Biochemist: The target is a bacterial cold-shock domain (CSD) protein, and its site sets exposed aromatic rings among charged side chains. How does a binder cover those rings while satisfying the charges around them?

Target sequence: MSDVKIDGTVKWFNPRKGYGFIATPDGRDIFVHYSSISGDGYKTLAEGDSVIFDIVEGDKGLRAENVIPKSASTTEEPVTEEQATEEVES

Starting minibinder: SPSMADKFRFAVDVMREKLPNFGAKDARDVREDFVRQIRKEYGGGARAALARFYRDANRIIREVENQ

Here is the predicted structure of the unmutated complex.
């Protein structure tokens, strides 16, 4: 089992369907499913994100596992302004 | 290196395994994601690539319909 992490860039990711492809520096496009993204909460990627991940060979081809966005810029941003424009009561 | 049609088939296969109600409509939605990416990669020169991709992708979608 190789433990060498691969650098890549998210080529595209469909957050509604939960899948996409990561481009490697050697020109391959590697399939990623949202279930293979590391972290808490809603797991998604954005086009252009830098990631590190494992390439895993399955029966049908290569896929990304343990995908970690290198820019963990998802810092907690305290939202001091609530939805002040939401005044509707049912 | 896998073609766009090969990548499409792989994506469909994975999505079918994960979603028991995945059908032809869902496969057509996936096809459109790939069409979008081909247009981005080829820009104004995408016509031939799209024609080949639609032919192959629609064959794959018919396979989904027949199950």
């Amino acid at each position: 089992m190789s433990d060498v992490k691969i650098d890549g860039t998210v080529k595209w990711f469909n957050p509604r369907k939960g899948y996409g492809f990561i481009a490697t520096p050697d020109g391959r496009d590697i399939f990623v499913h949202y279930s293979s993204i590391s972290g808490d909460g809603y797991k998604t990627l954005a086009e252009g994100d830098s990631v590190i991940f494992d390439i895993v060979e399955g029966d049908k081809g290569l896929r990304a596992e343990n995908v970690i966005p290198k820019s963990a810029s998802t810092t907690e941003e305290p939202v001091t302004e609530e939805q002040a424009t939401e005044e509707v009561e049912s | 290196s896998p073609s766009m049609a090969d990548k499409f088939r792989f994506a469909v296969d994975v999505m079918r395994e994960k979603l028991p109600n995945f059908g032809a409509k869902d496969a057509r939605d996936v096809r459109e994601d790939f069409v979008r990416q081909i247009r981005k990669e080829y820009g104004g020169g995408a016509r031939a690539a799209l024609a080949r991709f639609y032919r192959d992708a629609n064959r794959i979608i018919r396979e989904v319909e027949n199950q």

Structural biologist: This 67-residue binder lays its first two helices across the site. Every structure and effect on binding here is computed, not measured. Each trial modifies the running best, initially the starting design.

Biochemist: What do A11R, M15N and D29K do?

Structural biologist: Binder A11 rests on target Y19 and F31, M15 on target K17 and Y19, and binder D29 on target K17. Predicted affinity is far lower, and no reliable pose emerges. Arginine may crowd the rings, and the new lysine may repel target K17.

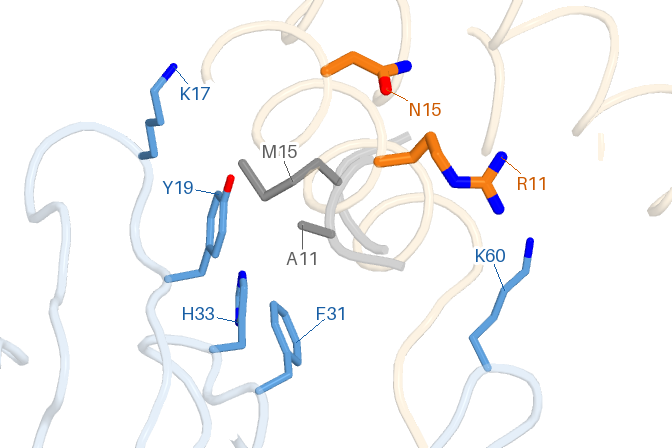
A11R and M15N near target K17, Y19 and F31, with old side chains gray, new ones orange and target residues blue. Each close-up shows one of several predicted models, with close polar atoms joined by dashes; a bond that most other predictions lack is treated as absent in the text.

Biochemist: And K7V, F34L and K40E?

Structural biologist: Binder K7 lies against target F21 and pairs with target D29, F34 touches target W12 and F21, and K40 pairs with target E47. The calculation strongly disfavors this variant and cannot place it with confidence. Losing both salt bridges along with aromatic packing is a plausible cause.

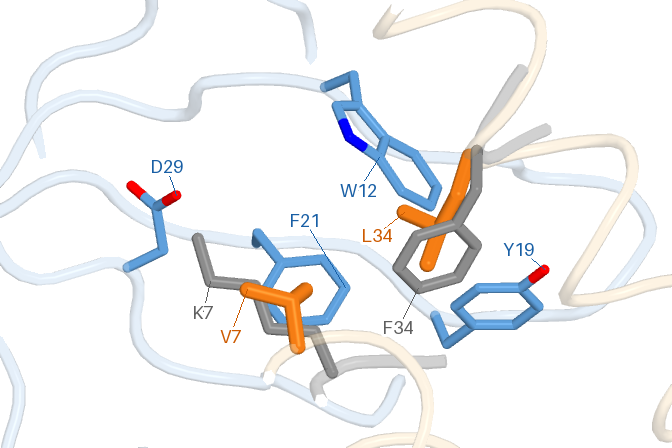
F34L and K7V beside target W12, F21 and D29.

Biochemist: What about E17L, D33R and F34L?

Structural biologist: Binder E17 grazes target K60, and F34 meets target W12 and F21. Binder D33 touches target W12, hydrogen-bonds to target N14 and Y19, and pairs with target K17. By the model, binding is much less likely. There is no dependable pose, perhaps because arginine cannot replace aspartate as a hydrogen-bond acceptor.

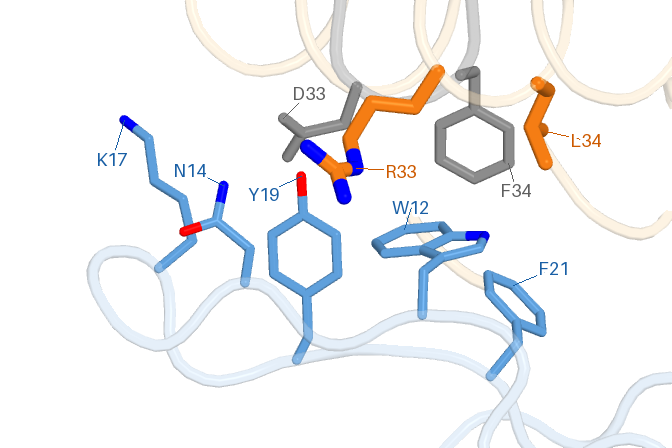
D33R and F34L with target W12, N14, Y19 and F21.

Biochemist: How do K7M, D13A and E41Y fare?

Structural biologist: Binder K7 and E41 form salt bridges with target D29 and K11 respectively, while D13 touches target K60. This variant underperforms in silico. Methionine keeps the packing on target F21 and D29, alanine only brushes target K60, and tyrosine finds no lasting partner. The missing salt bridges probably matter.

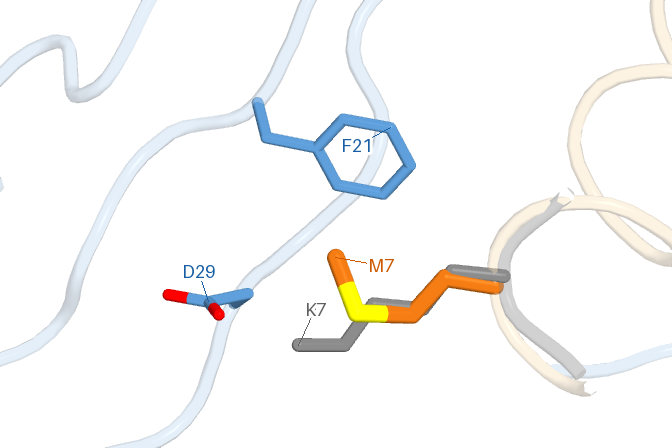
K7M beside target F21 and D29.

Biochemist: Suppose the mutations are V14L, D33F and E41D.

Structural biologist: Binder V14 sits on target F31, D33 bonds to target N14 and Y19, and E41 reaches target K11. Predicted affinity is much lower, with the placement uncertain. Phenylalanine cannot make those hydrogen bonds, and the shorter acid may fall short of the lysine.

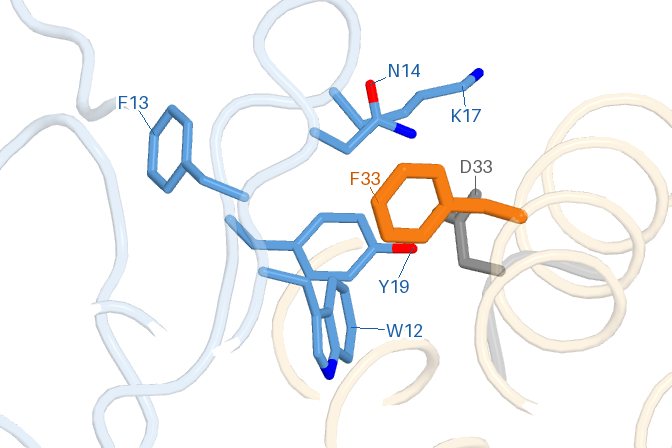
D33F among target W12, N14 and Y19.

Biochemist: What follows from F10H, F34N and E41R?

Structural biologist: Binder F10 spans target F31, K60, G61 and R63, F34 covers target W12 and F21, and E41 pairs with target K11. The combination is heavily disfavored by the calculation. No clear pose results; polar groups may cover the rings poorly, and arginine would face a like charge.

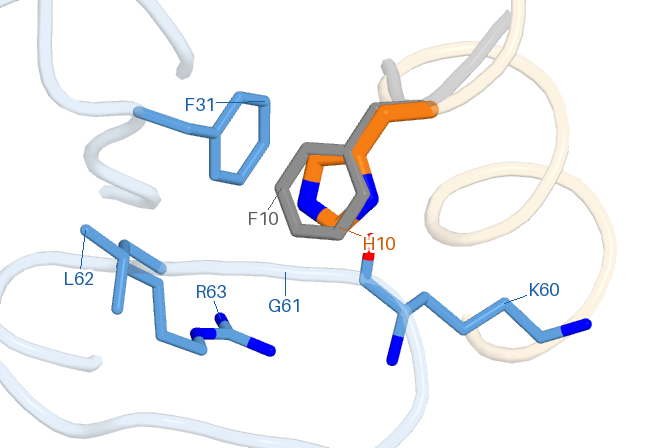
F10H, overlaid on the earlier design's pose, near target F31, K60 and R63.

Biochemist: And D33V, F34M and K40Y?

Structural biologist: These replace the binder's hydrogen-bond partner for target N14 and Y19, its ring against target W12 and F21, and its countercharge to target E47. The variant underperforms badly in silico and has no settled pose. Hydrophobic surface alone seems a poor substitute for those interactions.

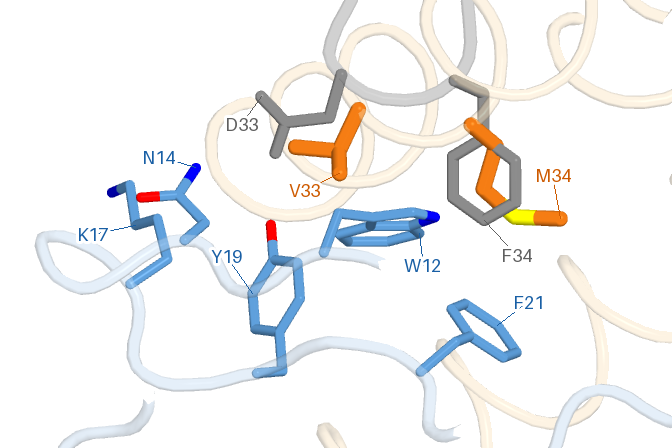
D33V and F34M near target W12, N14, Y19 and F21.

Biochemist: What happens with K7M, D33S and E41D?

Structural biologist: Binder K7, D33 and E41 pair with target D29, K17 and K11 respectively. The model makes binding far less likely and leaves the arrangement unresolved. Removing charges and shortening side chains may undo several polar contacts together.

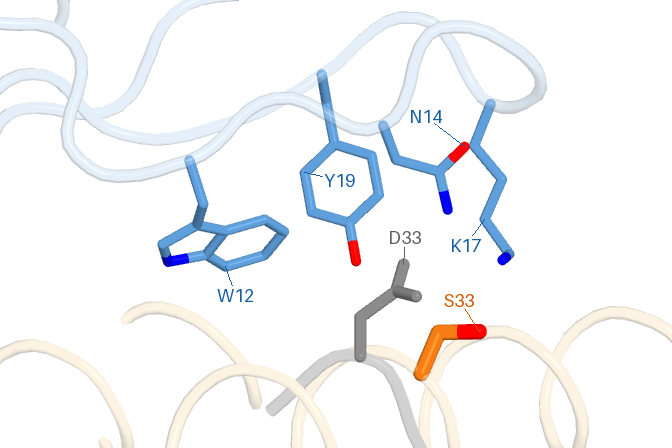
D33S, overlaid on the earlier design's pose, near target N14, K17 and Y19.

Biochemist: How about F10V, V14I and A49E?

Structural biologist: Binder F10 lies across target F31, K60, G61 and R63, V14 touches target F31, and A49, in the third helix, has no regular contact. Predicted affinity is higher, so all three mutations enter the running best. V10 retains only target F31, while I14 reaches target F31 and R63. Isoleucine may fill space the ring vacates, but no mutation can be credited alone.

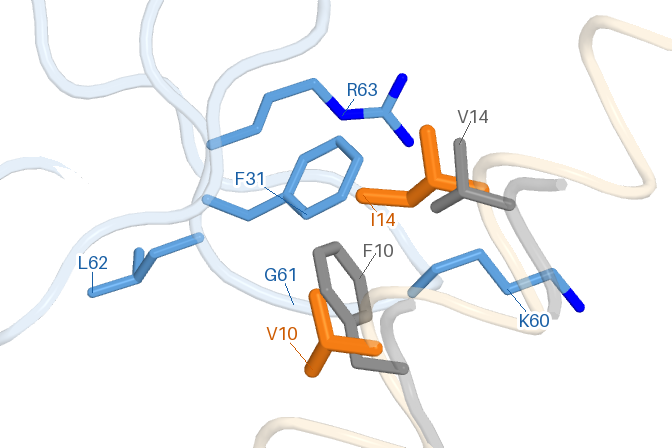
F10V and V14I against target F31, K60 and R63.

Biochemist: From there, what do K7H, E17S and D33W do?

Structural biologist: Binder K7 pairs with target D29, E17 now pairs with target R63, and D33 still bonds to target N14 and Y19. The calculation strongly disfavors the change, giving no trustworthy pose. Both salt bridges are probably lost, and tryptophan may be too bulky for the aspartate's niche.

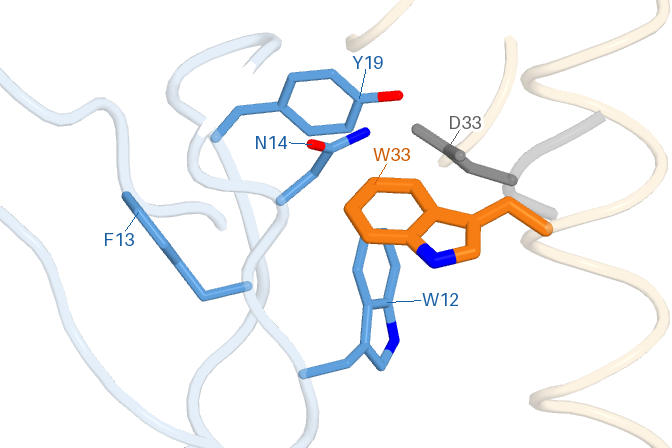
D33W among target W12, N14 and Y19.

Biochemist: And V10D, K18H and Q37R?

Structural biologist: Binder V10 touches target F31, K18 leans on target H33 and hydrogen-bonds to target S35, and Q37 lies on target W12. Binding is far less likely, by the model. With no reliable pose, I can only suggest that charge beside target F31 is costly and that histidine lacks lysine's reach.

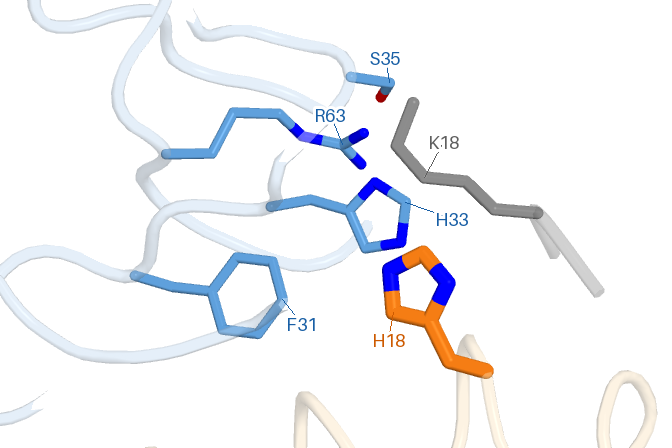
K18H, overlaid on the earlier design's pose, near target H33 and S35.

Biochemist: What of D29E, F34L and Q37I?

Structural biologist: Binder D29 skims target K17, F34 contacts target W12 and F21, and Q37 also meets target W12. Predicted affinity is much lower. E29 now rests on target K17, and both L34 and I37 touch target W12, but leucine misses target F21. That hints that the phenyl ring is useful for spanning both aromatics.

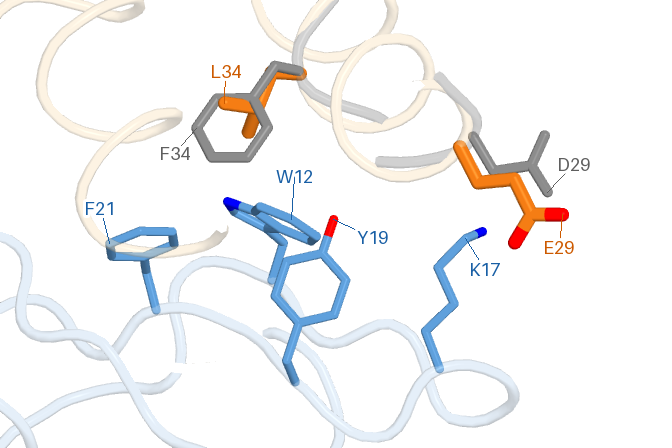
F34L and D29E with target W12, K17 and F21.

Biochemist: How do A11I, D26V and E41D compare?

Structural biologist: Binder A11 nestles against target Y19 and F31, D26 has no persistent contact, and E41 pairs with target K11. In silico, the variant greatly underperforms the running best and lacks a convincing pose. A branched side chain may not fit where alanine does, and the shortened acid may contribute.

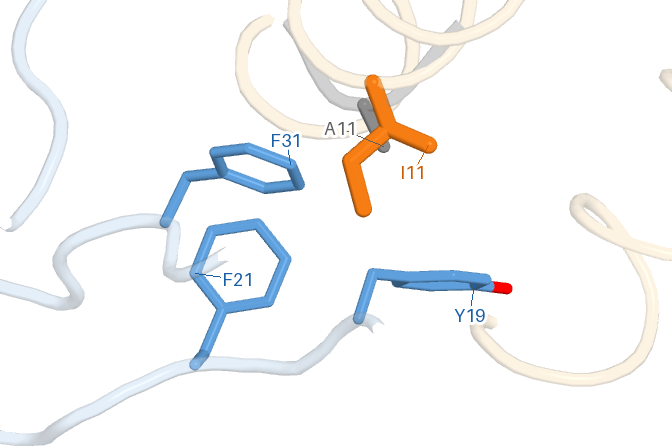
A11I beside target Y19, F21 and F31.

Biochemist: What about M15R, K18L and K40E?

Structural biologist: Binder M15 touches target Y19, K18 meets target H33 and S35, and K40 pairs with target E47. These are strongly disfavored by the calculation. R15 contacts target Y19 and F31 and bonds to the backbone of target K17. However, L18 loses the bond to target S35, and E40 confronts target E47 with a like charge, which probably outweighs any gain.

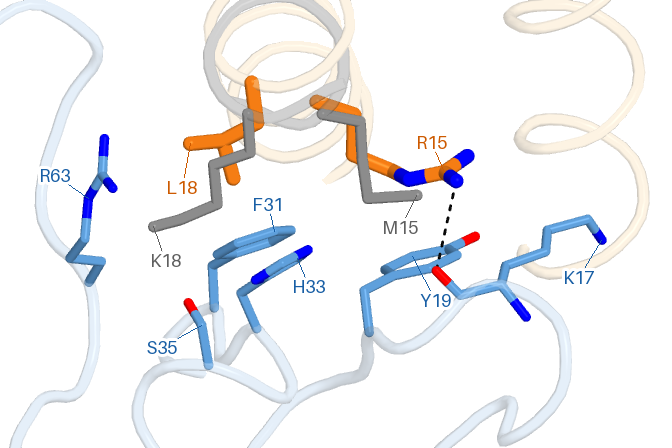
M15R and K18L near target K17, Y19, H33 and S35.

Biochemist: And V10F, L19D and D56E?

Structural biologist: Binder V10 touches target F31, while L19, in a loop, and D56, in the third helix, have no stable contacts. Predicted affinity is about unchanged, and the running best stays. Phenylalanine adds target K60, G61, L62 and R63, but binder E17 loses its salt bridge to target R63, and neither new acid engages. Those effects may cancel.

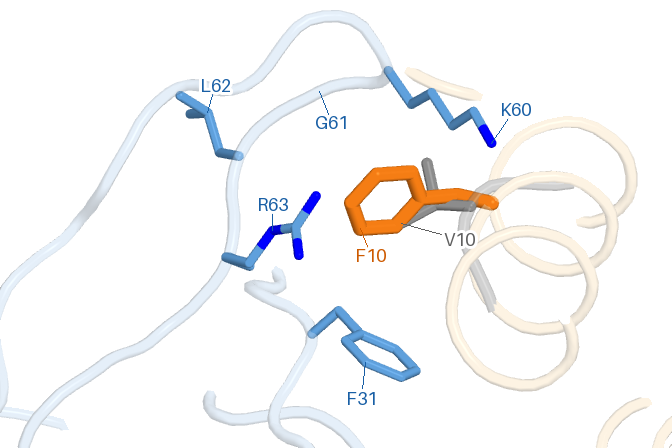
V10F against target F31, K60, L62 and R63.

Biochemist: What comes of K7R, V30L and E41Y?

Structural biologist: Binder K7 contacts target F21 and D29, V30 touches target Y19, and E41 pairs with target K11. The model finds this much less likely to bind. Arginine keeps its salt bridge but leaves target F21, leucine stays on target Y19, and tyrosine hardly reaches target K11. Binder V10 also leaves target F31. Poorer ring coverage and a lost charge pair could explain it.

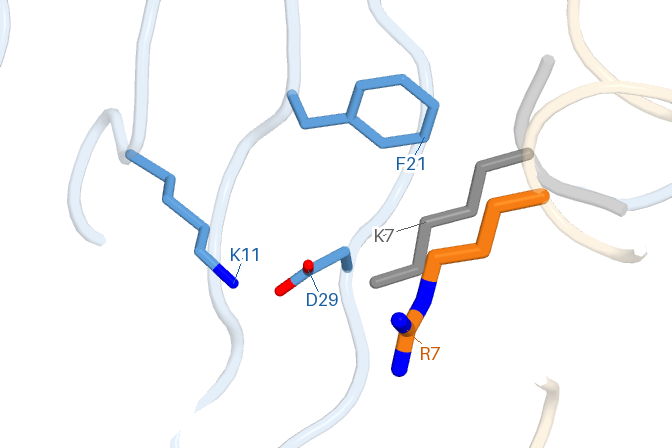
K7R near target K11, F21 and D29.

Biochemist: How about D13N, L19E and D56R?

Structural biologist: Binder D13 rests against target K60; L19 and D56 make no consistent contact. The set is favored by the calculation and joins the running best. N13 keeps its contact, E19 hydrogen-bonds to target H33, and R56 stays unengaged, while binder V10 loses target F31. The new hydrogen bond is a plausible reason, though its effect is not isolated.

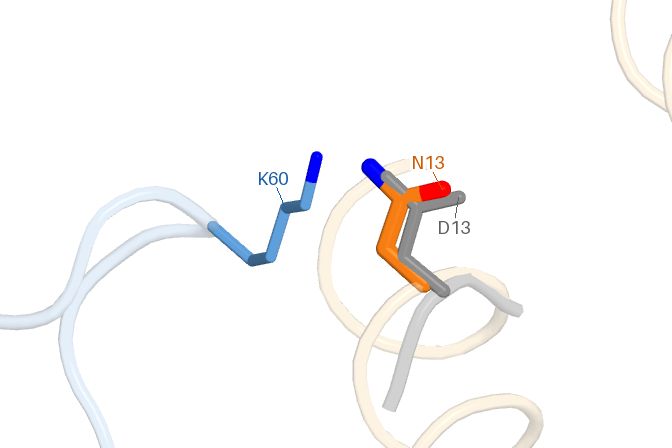
D13N beside target K60.

Biochemist: What do K7P, M15F and E19T do?

Structural biologist: Binder K7 meets target F21 and D29, M15 covers target Y19 and F31, and E19 bonds to target H33. Predicted affinity is lower. Proline retains only target F21, phenylalanine only target Y19, and threonine has no regular partner. Any of these losses could contribute, and proline may also strain the helix.

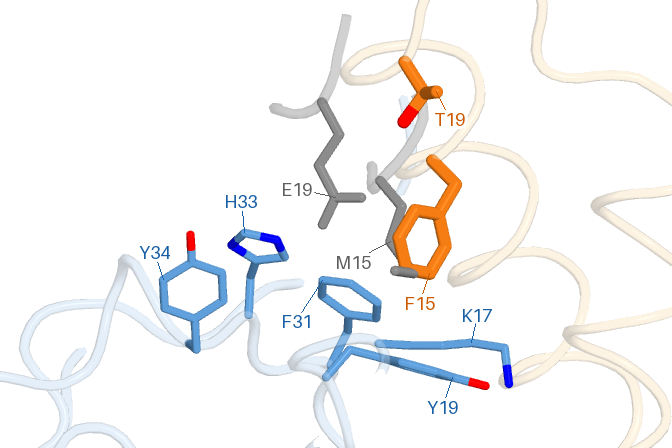
M15F and E19T near target Y19, F31 and H33.

Biochemist: And K7R, E19K and F34A?

Structural biologist: Binder K7 contacts target F21 and D29, E19 bonds to target H33, and F34 spans target W12 and F21. The variant underperforms in silico. Arginine preserves lysine's contacts, whereas K19 and A34 both disengage, so the lost hydrogen bond and ring packing are the likelier causes.

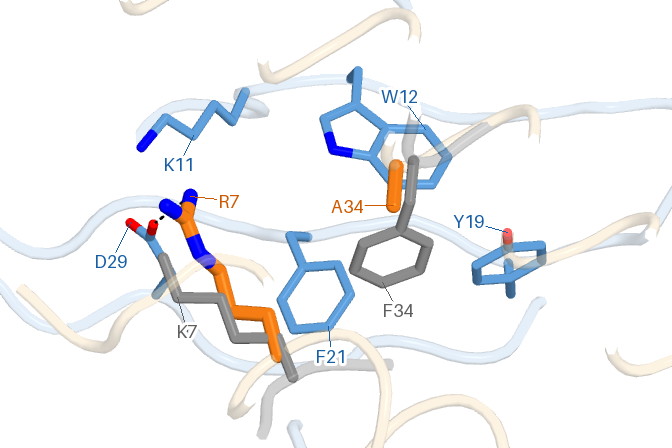
K7R and F34A with target W12, F21 and D29.

Biochemist: Which design is best overall?

Structural biologist: The one carrying F10V, D13N, V14I, L19E, A49E and D56R. Its predicted affinity is far higher than the starting design's, and its interface is modelled with confidence.

Final sequence: SPSMADKFRVAVNIMREKEPNFGAKDARDVREDFVRQIRKEYGGGARAELARFYRRANRIIREVENQ

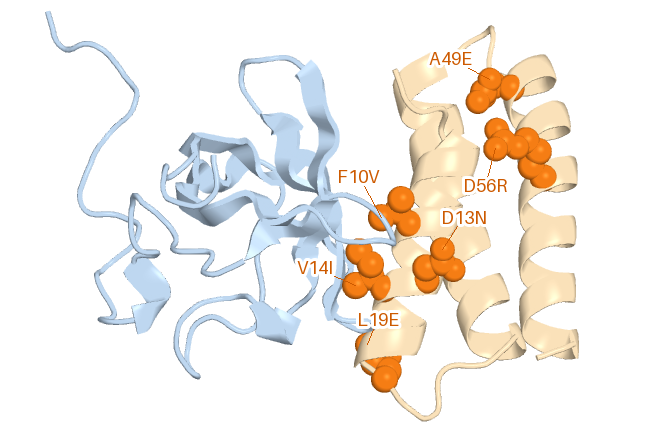
The final complex, with the target pale blue, the binder pale orange and side chains that differ from the start as orange spheres.

Biochemist: So what does this target want from a binder?

Structural biologist: The predictions favor closely fitted cover for its rings: binder F34 across target W12 and F21, a small A11 against target F21 and F31, and aliphatic I14, M15 and V30 over target F31 and Y19. Binder Q37 adds cover on target W12, and position 10 appears to accept valine or phenylalanine.

Around that patch, they favor matched polar partners. Binder D33 hydrogen-bonds to target N14 and Y19, K18 to target S35, and E19 to target H33. Binder K7, E17, K40 and E41 pair with target D29, R63, E47 and K11 respectively.

The calculation disfavors variants that replace binder D33 or F34, enlarge A11, or remove, shorten or reverse the salt-bridging side chains. Because the mutations come in groups, each of these single-position preferences remains an inference.